# Reading a Binder Against an Acyl Dehydratase

Our target was an acyl dehydratase from Stappia sp.

Target sequence: MTKPGTDWTPLGETRLDTGFARVSQFARALGQEERNAVPATFAATILSDPALTGPVLALAQARGAAVVHQAQEFRYHRDLKPDMRYEVKLEWLQEPGREDRVAVRGLVRDETGDLLQEFRADIVFFENRGTHDGTGAQG

Starting binder, 64 residues: VFIARARLKKGKLKVSDKKEKKIPKEGIKIFFFFNFFIFLKLLTKLYKEGKKKKKNIDVEIGFN

Structure prediction before any mutation:
Amino acid sequence: MTKPGTDWTPLGETRLDTGFARVSQFARALGQEERNAVPATFAATILSDPALTGPVLALAQARGAAVVHQAQEFRYHRDLKPDMRYEVKLEWLQEPGREDRVAVRGLVRDETGDLLQEFRADIVFFENRGTHDGTGAQG
Amino acid sequence: VFIARARLKKGKLKVSDKKEKKIPKEGIKIFFFFNFFIFLKLLTKLYKEGKKKKKNIDVEIGFN
């Protein structure tokens, strides 16, 4: 008996900087031409920071599993503007009985505390079955 | 609230498939995330149309 979505565990907090250098680097990686707008998915680049997602990676390592990004979702209330710093709170959730899955979400807020957007990644731990030969923990 | 979502098709969740293409050119250290960057690129592209039409985005991705 659990209520998913109400048991989110904090992962960390950080700032999202929409300065030109970071935004243009991401836009170029996406192959976009537009330079004066923040790409719609820019905030999710926070998920690439291992200092923030390390606990999720540690779970995969403990299971001997690969990490598969199964789904990505964004909920937009307002656009991000260039040359701003926003607060991002990262949280994660692992449902009891579904220990091969983790959801990670980020909540992006401005300095007044208004929620601007949220992003969510659904992750599956995929265990390697091809090495079932009993090679054990002995290197 | 505008919602944009992408998910993998079920048949593409095999380890051997996703180890084939490694790190992209940008030097971002996202090793479990090759699907991640594909999601971001696709959703950014679709965002413009979805917002203009005021229609939520919900798509599946298959890798060939």

Everything that follows, structures and outcomes alike, was computed by modelling the complexes and judging their interfaces; nothing was measured in a laboratory.

## Strand 1 and the face of helix 2

The first mutant carried A6V in the binder's first strand and F37K in its second helix. It was disfavored by the calculation, so the starting design remained the running best. Strand position 6 kept its backbone-backbone H-bond with the target's Q72. At position 37, the old phenylalanine had rested against the target's A29 and L30, while the lysine made only faint contact there. A likely reason is that a charged side chain suits that greasy patch poorly, though the two replacements were not separated.

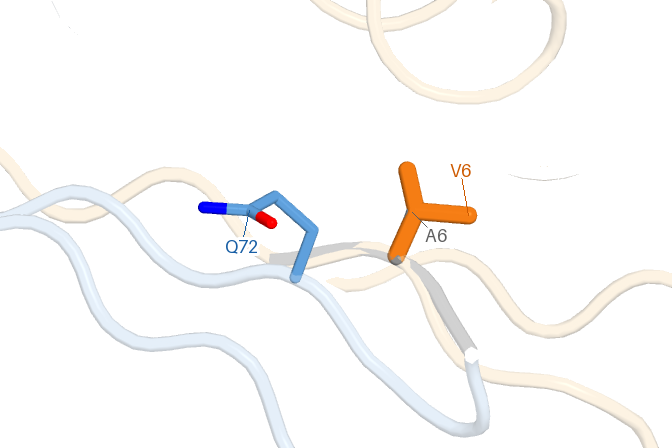
The A6V replacement near target residue Q72, with the old side chain in gray, the new one in orange and the target's residues in blue. Here and below, any dashes link polar atoms that lie close in one sampled model; a bond that most other predictions lack is treated as absent in the text.

The next mutant combined F2Y on strand 1 with E26K and F32K on helix 2. This set was predicted to weaken binding, and none of it was kept. Y2 held both the backbone pairing and the side-chain contact with the target's Y76, and position 26 had no steady contact before or after. The visible loss was at position 32, where phenylalanine had touched the target's V67 and I123 and lysine touched nothing steadily. Putting a charge in place of an aromatic ring beside two aliphatic residues may explain the result.

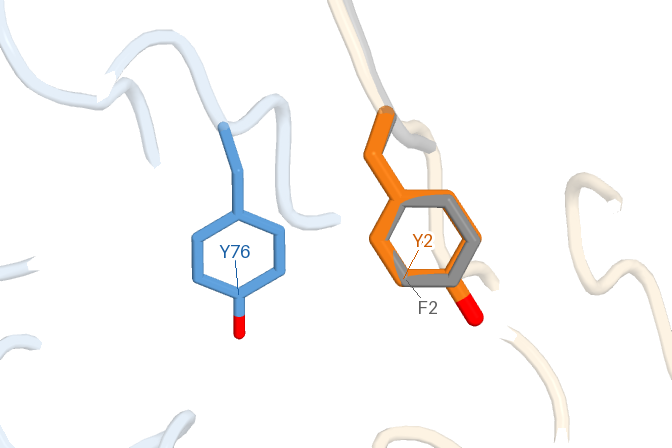
The F2Y replacement beside target residue Y76.

F2Y and F32K then returned with a different partner, L40F, also on helix 2. The calculation strongly disfavored this trio, and the running best stood. K32 again lost its contacts. F40 still reached the target's F26, T41, A44 and F74, and added Q72, but position 40's backbone H-bond to T41 disappeared. The bulkier ring may have fitted less well in a site already filled by leucine, but the contacts alone don't settle it.

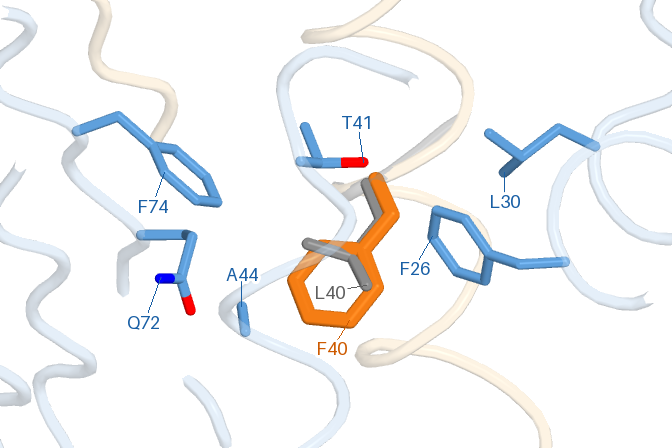
The L40F replacement among target residues F26, L30, T41, A44, Q72 and F74.

The following mutant paired A6K on the strand with F39H on helix 2. It was predicted to weaken binding by a large margin and was dropped. K6 preserved the backbone pairing with Q72. F39 had spread across the target's H69, Q70, A71 and Q72; H39 gained an H-bond to H69 but touched only that residue. The smaller ring's reduced coverage is a plausible cause, with the new lysine at position 6 an unresolved second suspect.

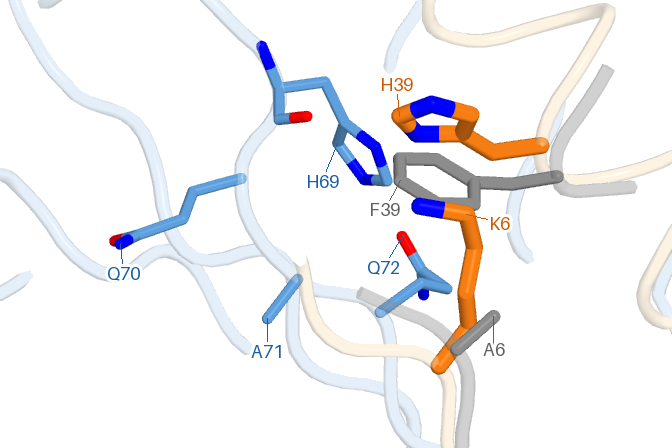
The F39H and A6K replacements near target residues H69, Q70, A71 and Q72.

Then came A6I together with L40D. The outcome was again strongly disfavored by the calculation, leaving the starting design in place. I6 kept the strand pairing. L40 had sat against the target's F26, T41, A44 and F74; D40 kept T41, with a side-chain H-bond to it, and met L30, but lost the other three. An acidic group is probably a poor match for such a largely nonpolar pocket.

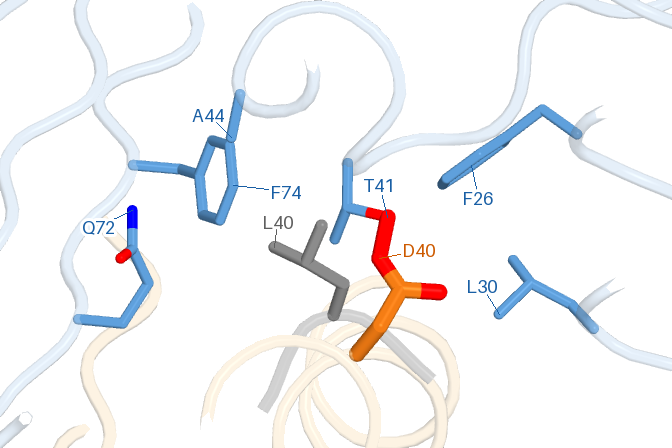
The L40D replacement among target residues F26, L30, T41, A44, Q72 and F74.

## Along helix 2 and the strand edge

The next mutant made three replacements on helix 2: F32L, K41S and L43F. It was predicted to weaken binding severely, and it was not carried forward. In the running best, F32 touched the target's V67 and I123, K41 lay along L30, and L43 met Q72 and F74. The mutant's predicted arrangement was too uncertain to read new contacts from, so the result can't be traced to any one of the three.

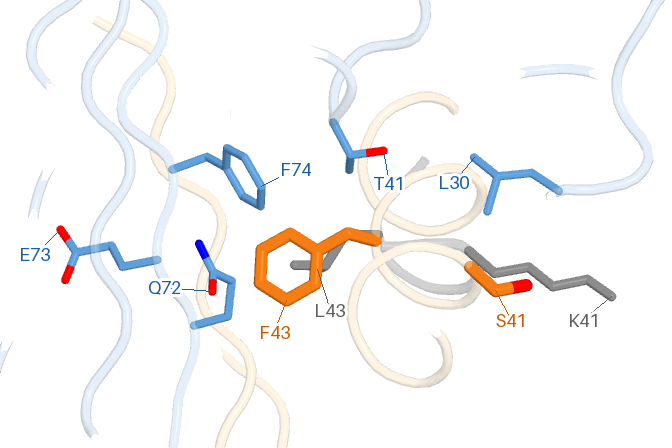
The L43F and K41S replacements near target residues L30, T41, Q72, E73 and F74.

Another trio followed: A4N on strand 1, with I30H and Y47I on helix 2. The calculation disfavored it heavily, and the running best was unchanged. Previously, A4 paired backbone to backbone with the target's F74, I30 grazed S48, and Y47 touched A40 and Y76 while its side chain H-bonded to D79. The new complex was again not predicted reliably enough to compare. Isoleucine can't supply a side-chain H-bond to D79, which may have contributed.

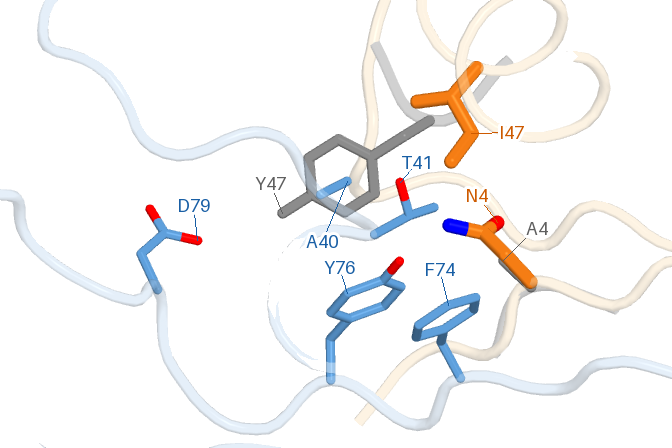
The A4N and Y47I replacements near target residues A40, T41, F74, Y76 and D79.

R5E on strand 1 was tested alongside F37I on helix 2. A large predicted loss of binding followed, and neither replacement was retained. R5 had formed a salt bridge with the target's E73, while also lying near the like charge of R75. F37 had covered A29 and L30. No dependable placement emerged for the mutant, but charge offers a reasonable inference: E5 would face the acidic E73 with a matching negative charge.

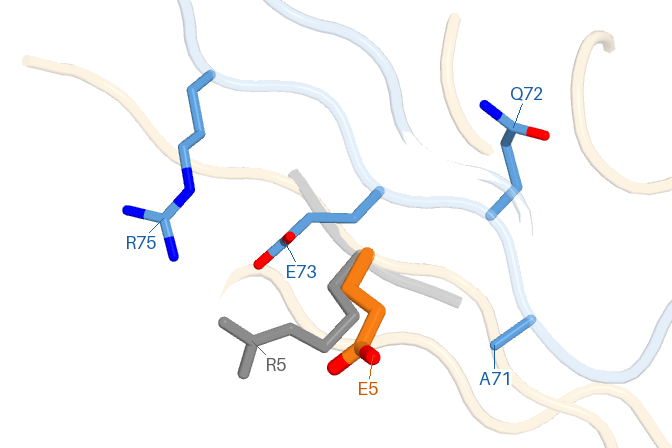
The R5E replacement near target residues A71, Q72, E73 and R75.

The next mutant held F2R on the strand, with F39L and K41A on helix 2. It was disfavored by the calculation, and the running best survived. R2 kept the backbone pairing with the target's Y76 but lost the side-chain contact. L39 touched only Q72, where F39 had covered four residues. A41 still met L30, and its backbone gained an H-bond to Q32. The binder also shifted as a whole, so the smaller footprint of L39 is only one possible reason.

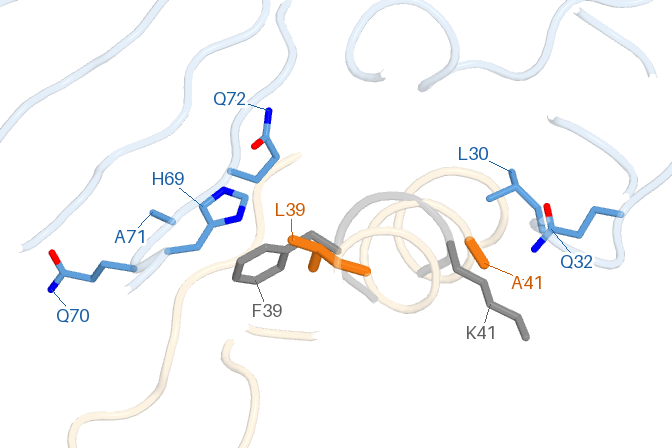
The F39L and K41A replacements near target residues L30, Q32, H69, Q70, A71 and Q72.

## The far end of helix 2

F37Y and Y47N, both on helix 2, were tried together. Binding was predicted to weaken, and neither was kept. Y37 had much slighter contact with the target's A29 and L30 than F37 had. N47 still touched A40 and Y76, but its H-bond went to Y76 instead of D79. Adding a polar hydroxyl beside A29 and L30 may have hurt, although the change at position 47 could equally have mattered.

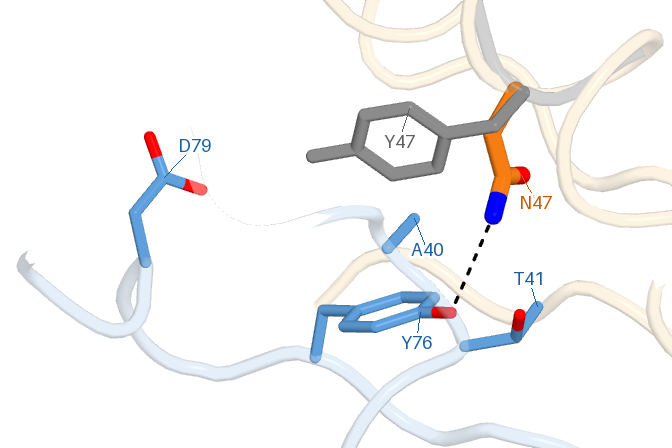
The Y47N replacement near target residues A40, T41, Y76 and D79.

## Around H69 and E73

The next mutant joined R5S on strand 1, D17E on helix 1 and F39K on helix 2. It was favored by the calculation, so all three replacements entered the running best. S5 gave up the salt bridge with the target's E73 but still touched it, and no longer placed a positive charge near R75. E17, like D17, had no steady contact. K39's side chain H-bonded to H69, including its backbone, while still touching H69, A71 and Q72. That polar reach may suit this stretch, but the complex shifted too, and the credit can't be divided.

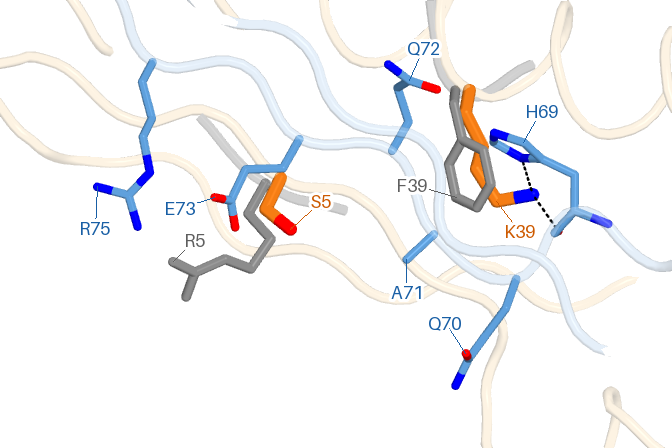
The F39K and R5S replacements near target residues H69, Q70, A71, Q72, E73 and R75.

On that new background came A4V in strand 1 and E20A in helix 1. The pair was predicted to strengthen binding and was carried forward. V4 kept the backbone pairing with the target's F74 and added side-chain contact with Y76. A20 came lightly against A66, V67 and V68, where E20 had made no steady contact. Both replacements placed nonpolar groups near the target, a plausible help, though their shares are unknown.

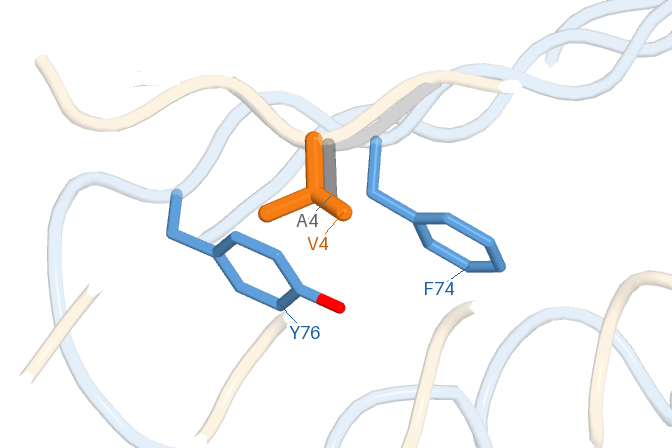
The A4V replacement near target residues F74 and Y76.

N35Q and F36L, neighbors on helix 2, were tested next. The calculation favored this mutant too, and both joined the running best. N35 had only grazed the target's H69; Q35's side chain H-bonded to the backbone of V67 and H69 and also touched V68. L36 kept L47 and H69 but released A44 and Q72. The longer amide side chain probably helped by reaching more of the target, although F36L came with it.

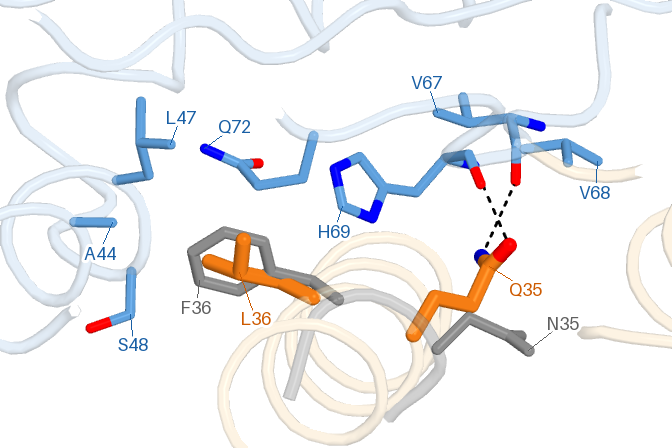
The F36L and N35Q replacements near target residues A44, L47, S48, V67, V68, H69 and Q72.

## Helix 1 and the middle of helix 2

The next mutant contained L13I on helix 1 and F31L and Q35N on helix 2. It was strongly disfavored by the calculation, so the running best kept its L13, F31 and Q35. I13 exchanged contact with the target's V68 for Q70 while keeping F126. Position 31 grazed V67 either way. N35 lost the H-bonds to the backbone of V67 and H69, keeping only contact with H69. The shorter amide may therefore be part of the explanation, but L13I remained tangled up with it.

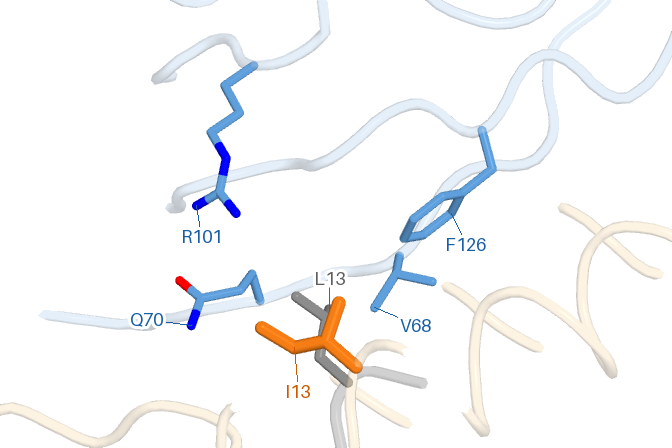
The L13I replacement near target residues V68, Q70, R101 and F126.

F37L and K39Y on helix 2 followed. This mutant was predicted to weaken binding, and F37 and K39 stayed. L37 touched the target's A29 but lost F26 and L30. Y39 retained H-bonding to the backbone of H69, extended it to Q70, and still met H69, A71 and Q72. With position 39 so well connected, the reduced coverage by the smaller L37 is the more visible weakness, though not a proven cause.

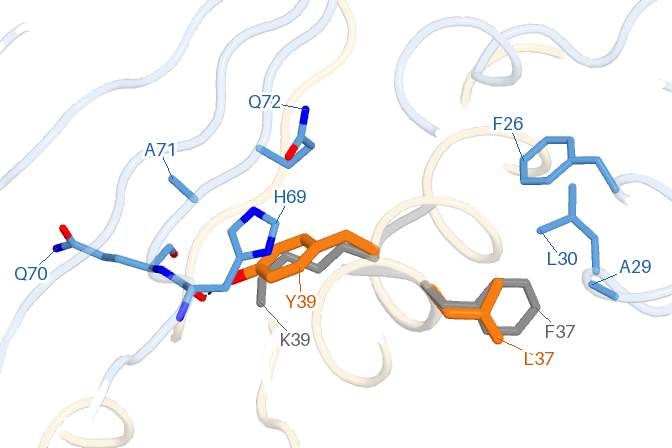
The K39Y and F37L replacements near target residues F26, A29, L30, H69, Q70, A71 and Q72.

F32L and Y47I, also on helix 2, were then combined. The calculation disfavored them, and the running best was unchanged. L32 swapped contact with the target's I123 for V67 while keeping H69. I47 still touched A40 and Y76 but lost the side-chain H-bond to D79. Losing that polar partner is a reasonable explanation, with the change at position 32 still in play.

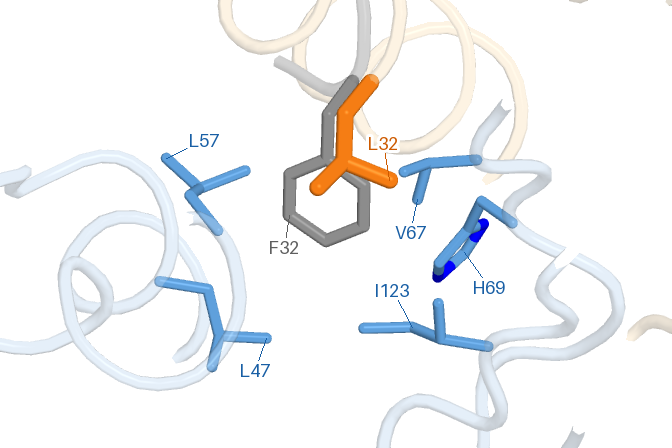
The F32L replacement near target residues L47, L57, V67, H69 and I123.

## The overall best

The overall best was the mutant with N35Q and F36L, which also carried R5S, D17E, F39K, A4V and E20A. The calculation favored it over the starting design by a large margin.

Final binder: VFIVSARLKKGKLKVSEKKAKKIPKEGIKIFFFFQLFIKLKLLTKLYKEGKKKKKNIDVEIGFN

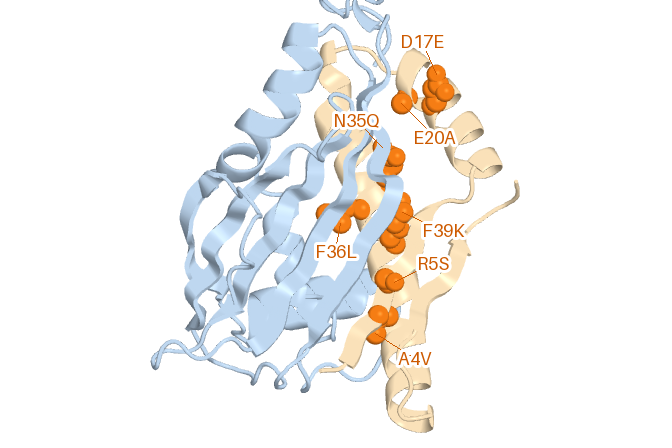
The whole final complex, with the target in pale blue, the binder in pale orange and the side chains that differ from the start as orange spheres.

## What this target wants from a binder

The predictions favor a strand whose backbone pairs with the target's Q70, Q72, F74 and Y76. That pairing alone was not enough: several disfavored mutants kept it. Beside E73, the small, neutral S5 appeared in a favored set, while acidic E5 appeared in a strongly disfavored one. V4 also came with a favored set.

On helix 2, the predictions favor keeping F32, F37 and L40 against the target's nonpolar surfaces. Every set that changed one of them fared worse, whether the newcomer was charged, polar or simply a different nonpolar shape. Y47, which joins ring contact to an H-bond with D79, also looks worth keeping.

Around H69, polar reach seems useful. K39 and Q35 both H-bond there, and both arrived in favored sets. L36 beside them was tolerated at least. On helix 1, L13 is best left alone, with the caution that its only replacement was tested alongside Q35N.

What to avoid, then, is charge in the greasy helix contacts, an acid facing E73, and trading away a well-connected side chain for a shorter one. Because replacements always came in groups, these remain leanings of the predictions, not isolated effects.